# Fitting a minibinder to a DUF3368 domain

A tryptophan in a loop stands out in the binding site of this target, a DUF3368 domain-containing protein from Bacteroidota. The 64-residue minibinder meets the site with two helices and two strands. All structures and binding effects described here come from prediction, and none has been measured.

Target sequence: MPDQEKQIEQIDWIKVKAPQDQGMIVQLLEKIGLGEAESIVLAMEEQAKYLIIDEYKGRMIADSYGIKIVGILGVLIQAKQKGAISAAKPHIDQLIEIGFRLDKKLIERVLKGLGEL

Starting binder: MSEEEEEKAVDALLGVAEGRGIVVEEKDGKNKNVMPPFKAKKTKKSRRKARLLMEILYAAFYDN

Modelled complex:
């Protein structure tokens, strides 16, 4: 039986918000998928500090709009460097488990640079 | 956060696991993760995926 009481209350740091500029989304759909298009438009509307995105075409388009981008491995590098996590490897393993497609050679370079190989 | 809002957050996390982006904004010196809405198939496996992604994001941004 699921525990219904507290499973997701600790996610109040996550905000769900639809992008408003549907015309721009339609234009972007000619080049990228809906998820990437919505994320890019939302990033512009929110004046994002940065956009976490790993899909190649989405990254290139976001960059062309001047949006600061970072990949999920870059997030983990920063988290370890500031001491928020003690190791990146367990988190990378979890990302692969949940379906992130990550280049094995890039993973090896990241782990080597962090002293975890 | 209402139960409805929490379920929308789980849906959005599953969208990110499928390749959607995460918008990071800074407000009052703290980061917030902003995501577009997504409607996901909810299974035991998919809910576990959302939990794992949530734990990674929390560790990276909020576990000081």
């Amino acid at each position: 039986m699921p525990d219904q009481e507290k499973q997701i209350e600790q996610i109040d740091w996550i905000k769900v918000k639809a992008p408003q500029d549907q015309g721009m989304i339609v234009q972007l759909l000619e080049k990228i998928g809906l998820g990437e298009a919505e994320s890019i438009v939302l990033a512009m509307e929110e004046q994002a500090k940065y956009l976490i995105i790993d899909e190649y075409k989405g990254r290139m388009i976001a960059d062309s709009y001047g949006i600061k981008i970072v990949g999920i491995l870059g997030v983990l590098i920063q988290a370890k460097q500031k001491g928020a996590i003690s190791a990146a490897k367990p988190h990378i393993d979890q990302l692969i488990e949940i379906g992130f497609r990550l280049d094995k050679k890039l993973i090896e370079r990241v782990l080597k640079g962090l002293g975890e190989l | 956060m209402s139960e409805e809002e929490e379920e929308k957050a789980v849906d959005a996390l599953l969208g990110v696991a499928e390749g959607r982006g995460i918008v990071v904004e800074e407000k009052d010196g703290k980061n917030k993760n902003v995501m577009p809405p997504f409607k996901a198939k909810k299974t035991k496996k998919s809910r576990r995926k959302a939990r794992l992604l949530m734990e990674i994001l929390y560790a990276a941004f909020y576990d000081n």

That tryptophan is target W13. Every edit is to the binder, and each variant is compared with the parent sequence, meaning the best design up to that point.

## The first helix and the contacts near W13 and Q78

Is it true that A9G would leave binding unaffected? No, predicted binding drops. In the first helix, alanine rests against target I11, while glycine loses that contact and only grazes target V16. Removing the methyl group probably costs both packing and helix stability, and A9 stays.

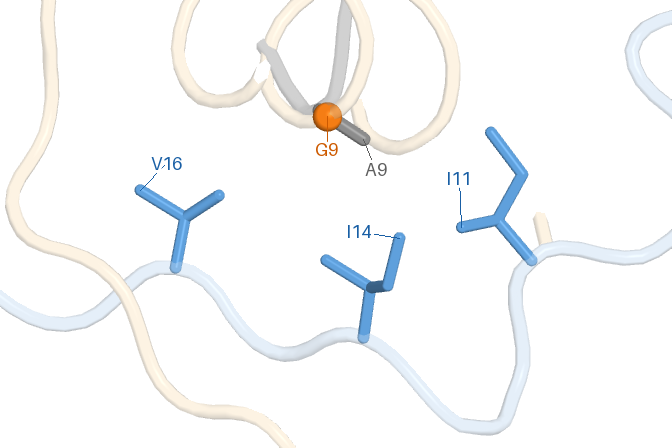
A9G near target I11, I14 and V16, with the old side chain gray, the new one orange and target residues blue. Each close-up shows one of several predicted models, with close polar atoms joined by dashes; the text follows the consensus of the predictions, so the two can differ.

Does N33I+F61Y leave affinity intact? No, predicted affinity actually increases, and this becomes the parent sequence. In the second strand, I33 keeps the backbone hydrogen bonds to target W13 and K15 and adds nonpolar contact with I14. In the second helix, Y61 still lies against target Y50, I52 and V75, and now hydrogen-bonds to Q78. Either addition could explain the gain.

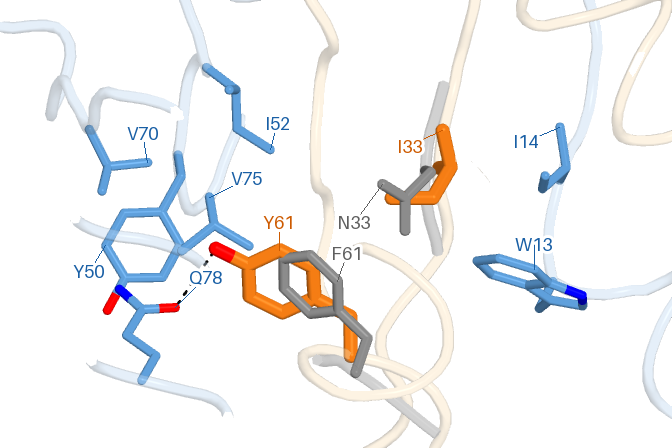
N33I+F61Y with target W13, I14, Y50, I52, V75 and Q78.

Does V10I improve binding? Yes, in the model, and it is carried forward. Neither residue makes lasting contact with the target, so the contacts leave the gain unexplained. Isoleucine may simply suit the first helix better.

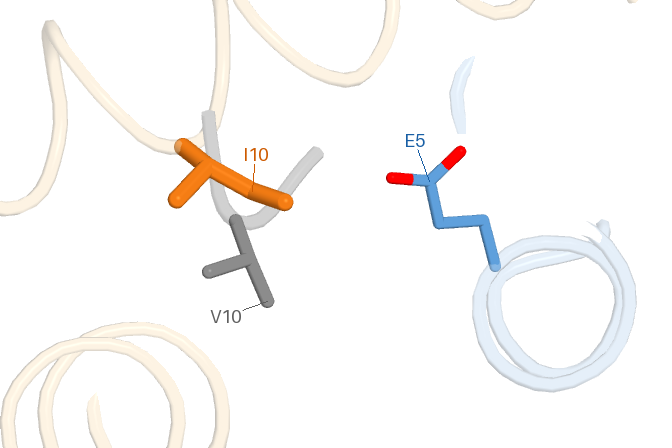
V10I with target E5.

## The paired strands and the second helix

Is V24K+A60H favourable or unfavourable? It is predicted to be strongly unfavourable and is set aside. V24, in the first strand, pairs its backbone with target K49 and Y50 and leans on Y50 and I52. Lysine gives this up for a salt bridge to target E46, and binder I22 also loses its pairing. H60 adds contacts with target V75 and Q78, so the disrupted strand seems the likelier cause.

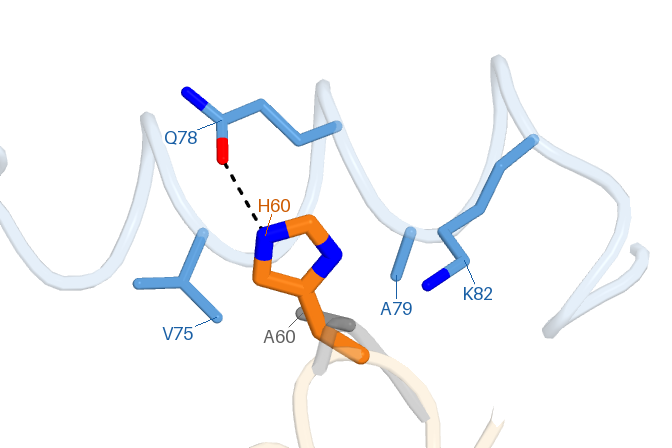
A60H with target V75, Q78, A79 and K82.

Would I56V leave binding unaffected? No, it is expected to weaken binding, so I56 remains. From the second helix, isoleucine reaches target V75, L76 and L95. Valine, one carbon shorter, keeps only L76, which suggests that this hydrophobic patch needs the longer reach.

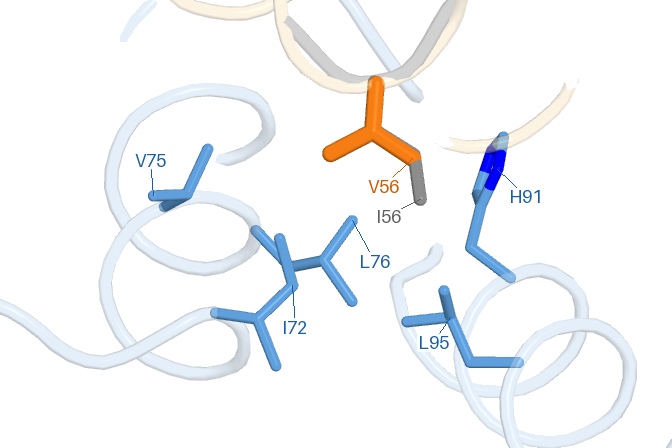
I56V among target I72, V75, L76, H91 and L95.

Does affinity survive I33S+Y62D? No, computed affinity falls sharply, and both edits are dropped. The binder settles in a different position: S33 leaves target W13, I14 and K15 for Y50 and I52, and the first strand pairs with target K15 and K17 instead. D62, in the end loop, still touches W13. Losing two large side chains near the tryptophan may undermine the original arrangement.

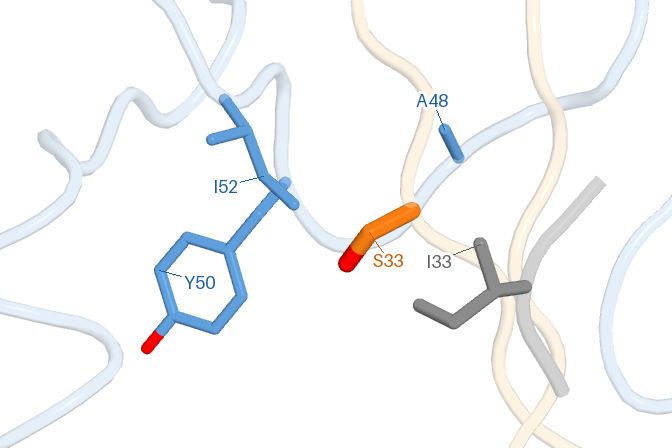
I33S near target A48, Y50 and I52, with the old binder laid onto the new pose.

## Surface positions and charged partners

Does A12H+E25S improve binding? No, predicted binding worsens, and the parent sequence stands. H12, in the first helix, makes fuller contact with target V16. In the first strand, S25 escapes the like charge of target E46 but forfeits a salt bridge to K15, and binder E26 loses its bridge to target K49. Those losses plausibly outweigh the gains.

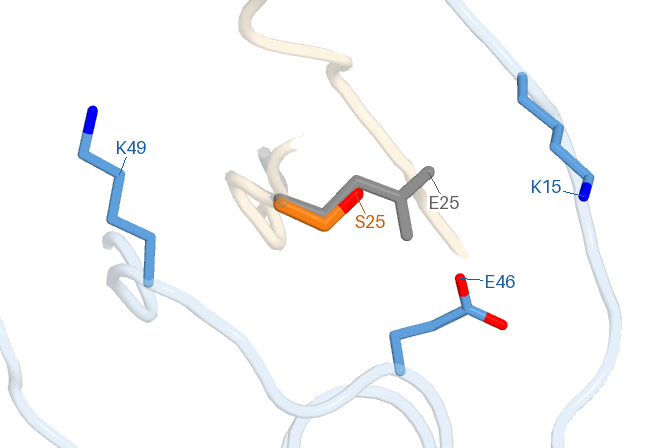
E25S with target K15, E46 and K49.

Is A17S+D63P favourable or unfavourable? The prediction is favourable, and both edits join the parent sequence. A17 in the first helix only brushes target F100, as D63 in the end loop does target K82. Neither replacement holds a contact, so the interface offers no clear explanation.

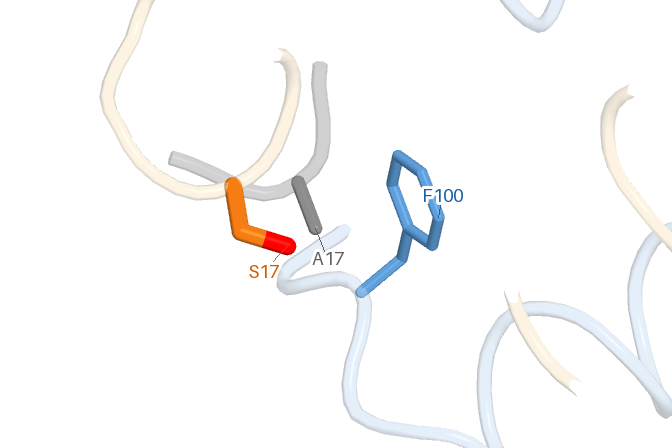
A17S with target F100.

Is it true that E26D+I33L would leave binding unaffected? No, modelled binding drops steeply, and neither is kept. The shorter D26 loses the salt bridge to target K49. The binder rearranges much as with I33S+Y62D, moving L33 from target W13 and I14 to Y50 and I52. Even edits that preserve charge and hydrophobicity can apparently change how strands pair, though either could be responsible.

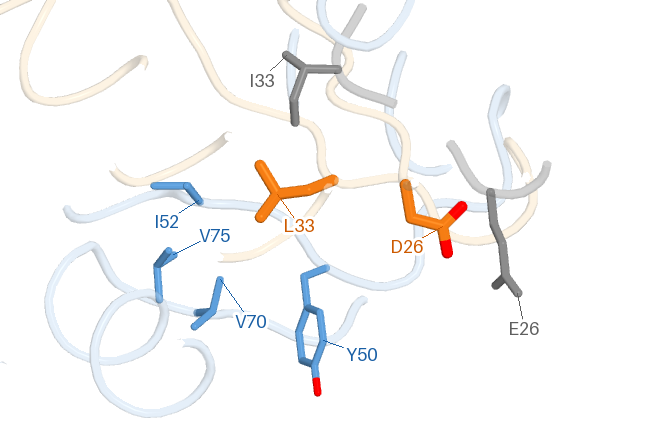
I33L+E26D near target Y50, I52, V70 and V75, with the old binder laid onto the new pose.

## The target's helical face and strand edges

Does L52K+A60E leave affinity intact? No, predicted affinity falls a long way, and the variant is discarded. Both positions are in the second helix. Lysine loses leucine's contact with target L95 and brings charge to a largely nonpolar patch. E60 gains a salt bridge to target K82, but binder Y61 loses its hydrogen bond to Q78. As with histidine, extra contacts at position 60 do not rescue the pair.

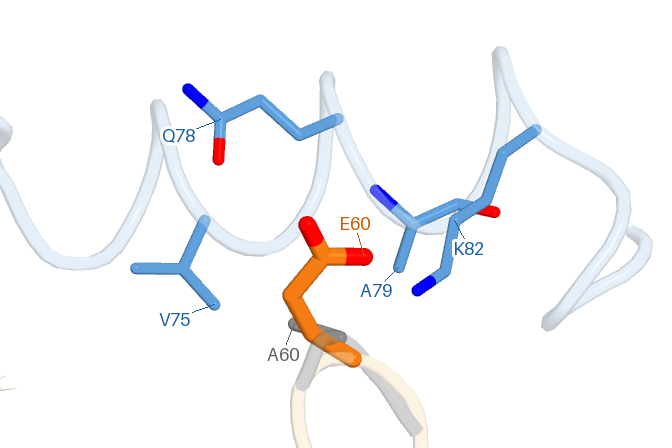
A60E with target V75, Q78, A79 and K82.

Does E25K+L52W improve binding? No, it is predicted to bind far worse and is not adopted. The binder is displaced, with K25 bonding to the backbone of target W13 and sitting near the like charge of K15. Tryptophan keeps target Q94 and I98 but, like lysine, misses L95. Leucine may fit this patch best, though the charge reversal could also explain the loss.

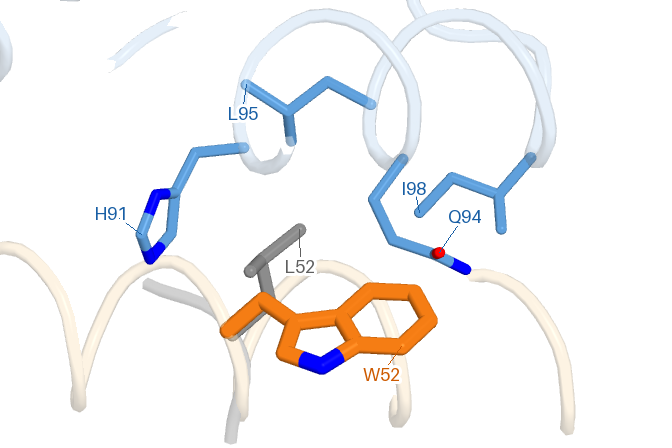
L52W with target H91, Q94, L95 and I98.

Is I22W+Y62N favourable or unfavourable? It is computed to be unfavourable, leaving the parent sequence unchanged. W22 preserves the first strand's backbone pairing and side-chain contact with target I52. N62 loses tyrosine's contacts with target Q10 and W13 and the backbone bond to K82, making it the more visible suspect.

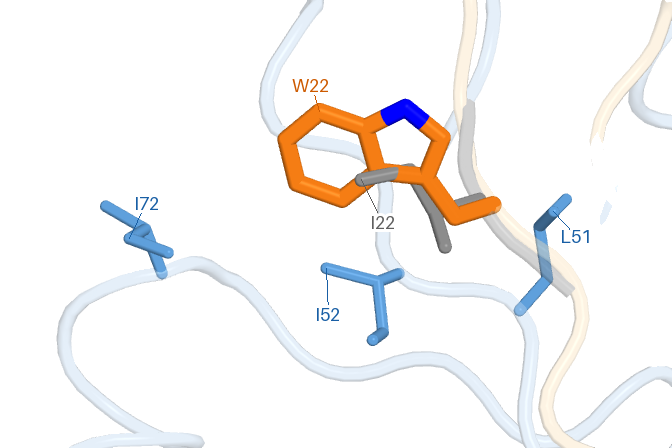
I22W with target L51, I52 and I72.

Would V24L+P36E leave binding unaffected? No, expected binding is much weaker, and both edits are rejected. The strands change partners, taking L24 from target Y50 and I52 to W13 and I14. In the loop after the second strand, proline lies against target E38 and L42, whereas glutamate ends up near target E36. Charge repulsion and the loss of a strand-favouring valine may both contribute.

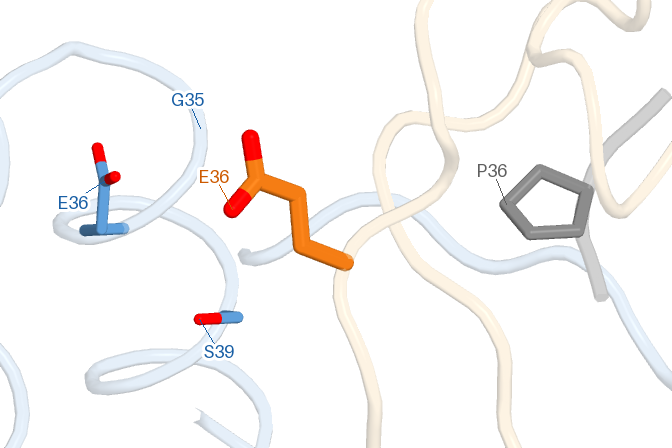
P36E near target G35, E36 and S39, with the old binder laid onto the new pose.

## Along the second helix and its neighbours

Does affinity hold with E26D+Y58K? No, predicted affinity drops heavily, so the parent sequence stays. K58, in the second helix, keeps tyrosine's contact with target W13 but loses Q10. D26 again lacks the bridge to target K49, and the strands again swap partners. The repetition casts suspicion on E26D, although it is never tested alone.

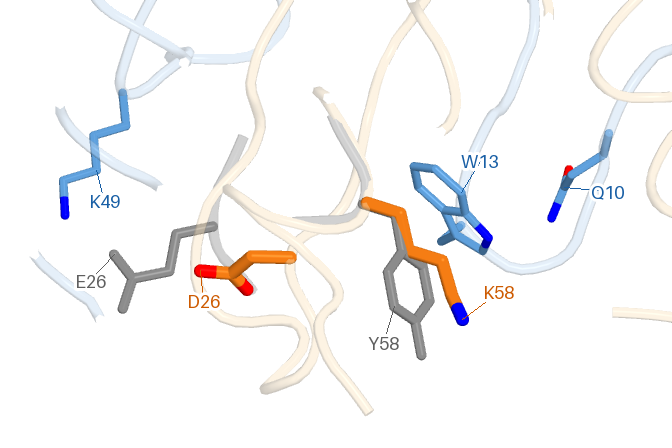
Y58K+E26D with target Q10, W13 and K49.

Does M35D+I56A improve binding? No, modelled binding is far worse, and neither edit is retained. D35 keeps the second strand's backbone bonds to target K15 and K17. A56 only skims target I72, V75 and L76, and binder L53 loses target F100. This fits the loss with I56V, though aspartate, a poor strand former, may add to it.

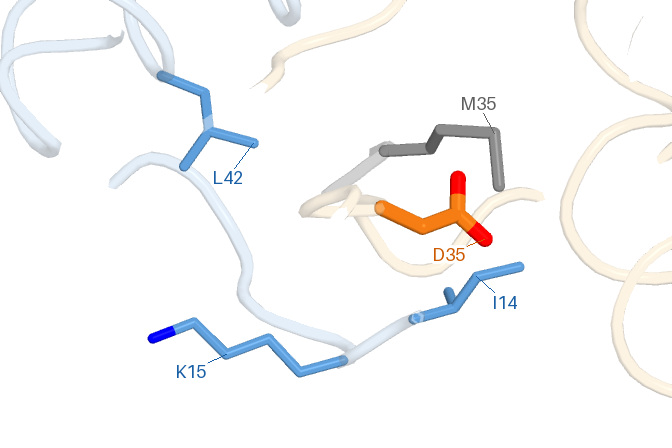
M35D with target I14, K15 and L42.

Is R51M favourable or unfavourable? Neither, as it looks neutral in the prediction, and R51 stays. This second-helix arginine has only a glancing contact with target Q7 and methionine holds none, so little seems to be at stake.

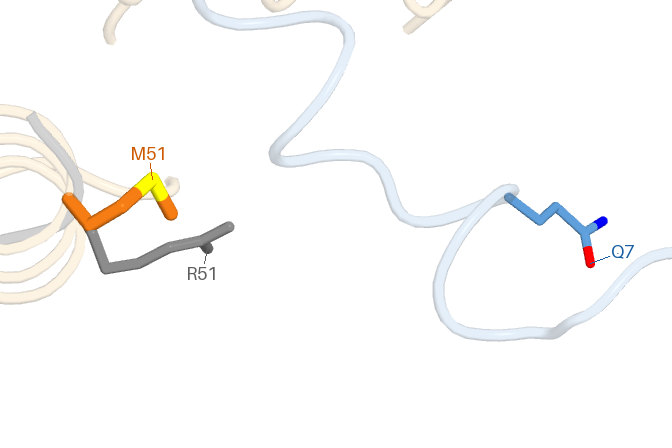
R51M with target Q7.

Is it true that A59S would leave binding unaffected? Yes, predicted binding is essentially unchanged, and A59 is kept. Near the end of the second helix, both residues hydrogen-bond to target K82 through their backbone, which probably explains the tolerance.

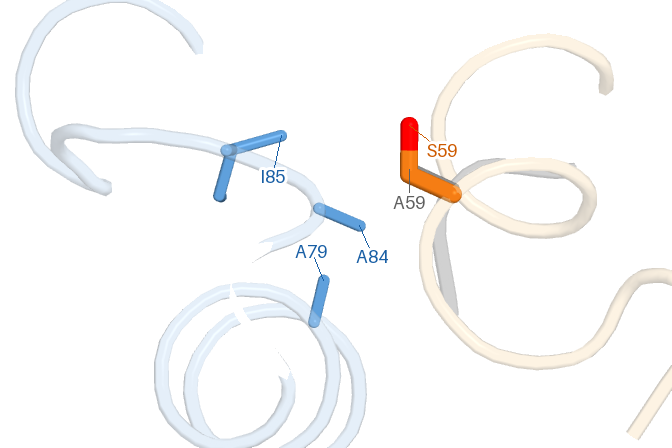
A59S with target A79, A84 and I85.

## What this target wants

The best design carries V10I+A17S+N33I+F61Y+D63P. It is predicted to bind far better than the start, with a confidently modelled interface.

Final binder: MSEEEEEKAIDALLGVSEGRGIVVEEKDGKNKIVMPPFKAKKTKKSRRKARLLMEILYAAYYPN

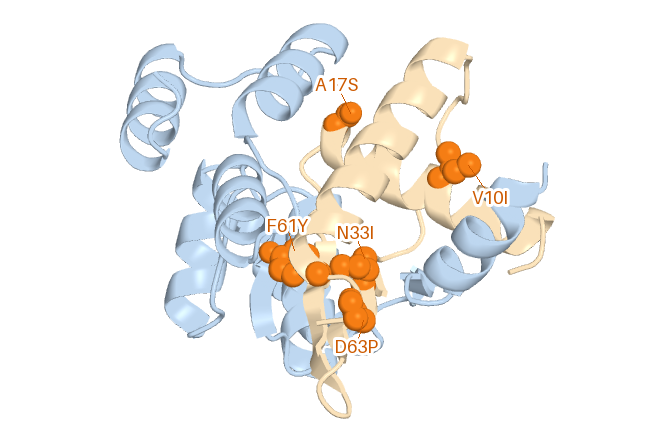
The final complex, with the target pale blue, the binder pale orange and side chains that differ from the start as orange spheres.

The predictions favor a binder that pairs with two stretches of target backbone. Binder I22 and V24 join target K49, Y50 and I52, while I33 and M35 join W13, K15 and K17. Branched nonpolar residues suit positions 24 and 33, and a glutamate at 26 reaches target K49.

On the second helix, they favor I56 against target V75, L76 and L95, L52 against L95 and I98, and a Y61 that combines nonpolar packing with a hydrogen bond to Q78. Binder Y58 and Y62 supply aromatic cover for target Q10 and W13. Positions 51 and 59 tolerate the edits tried, while the gains involving 10, 17 and 63 have no clear source in the contacts.

The clearest things to avoid are glycine at 9 and a shorter side chain at 56. With less certainty, since the evidence comes from paired edits, the predictions also disfavor shortening E26, replacing L52, enlarging A60, placing an acid at 36 and removing the rings at 58 or 62. Most of the large predicted losses come with disrupted strand pairing, so preserving it appears to matter more than adding a contact.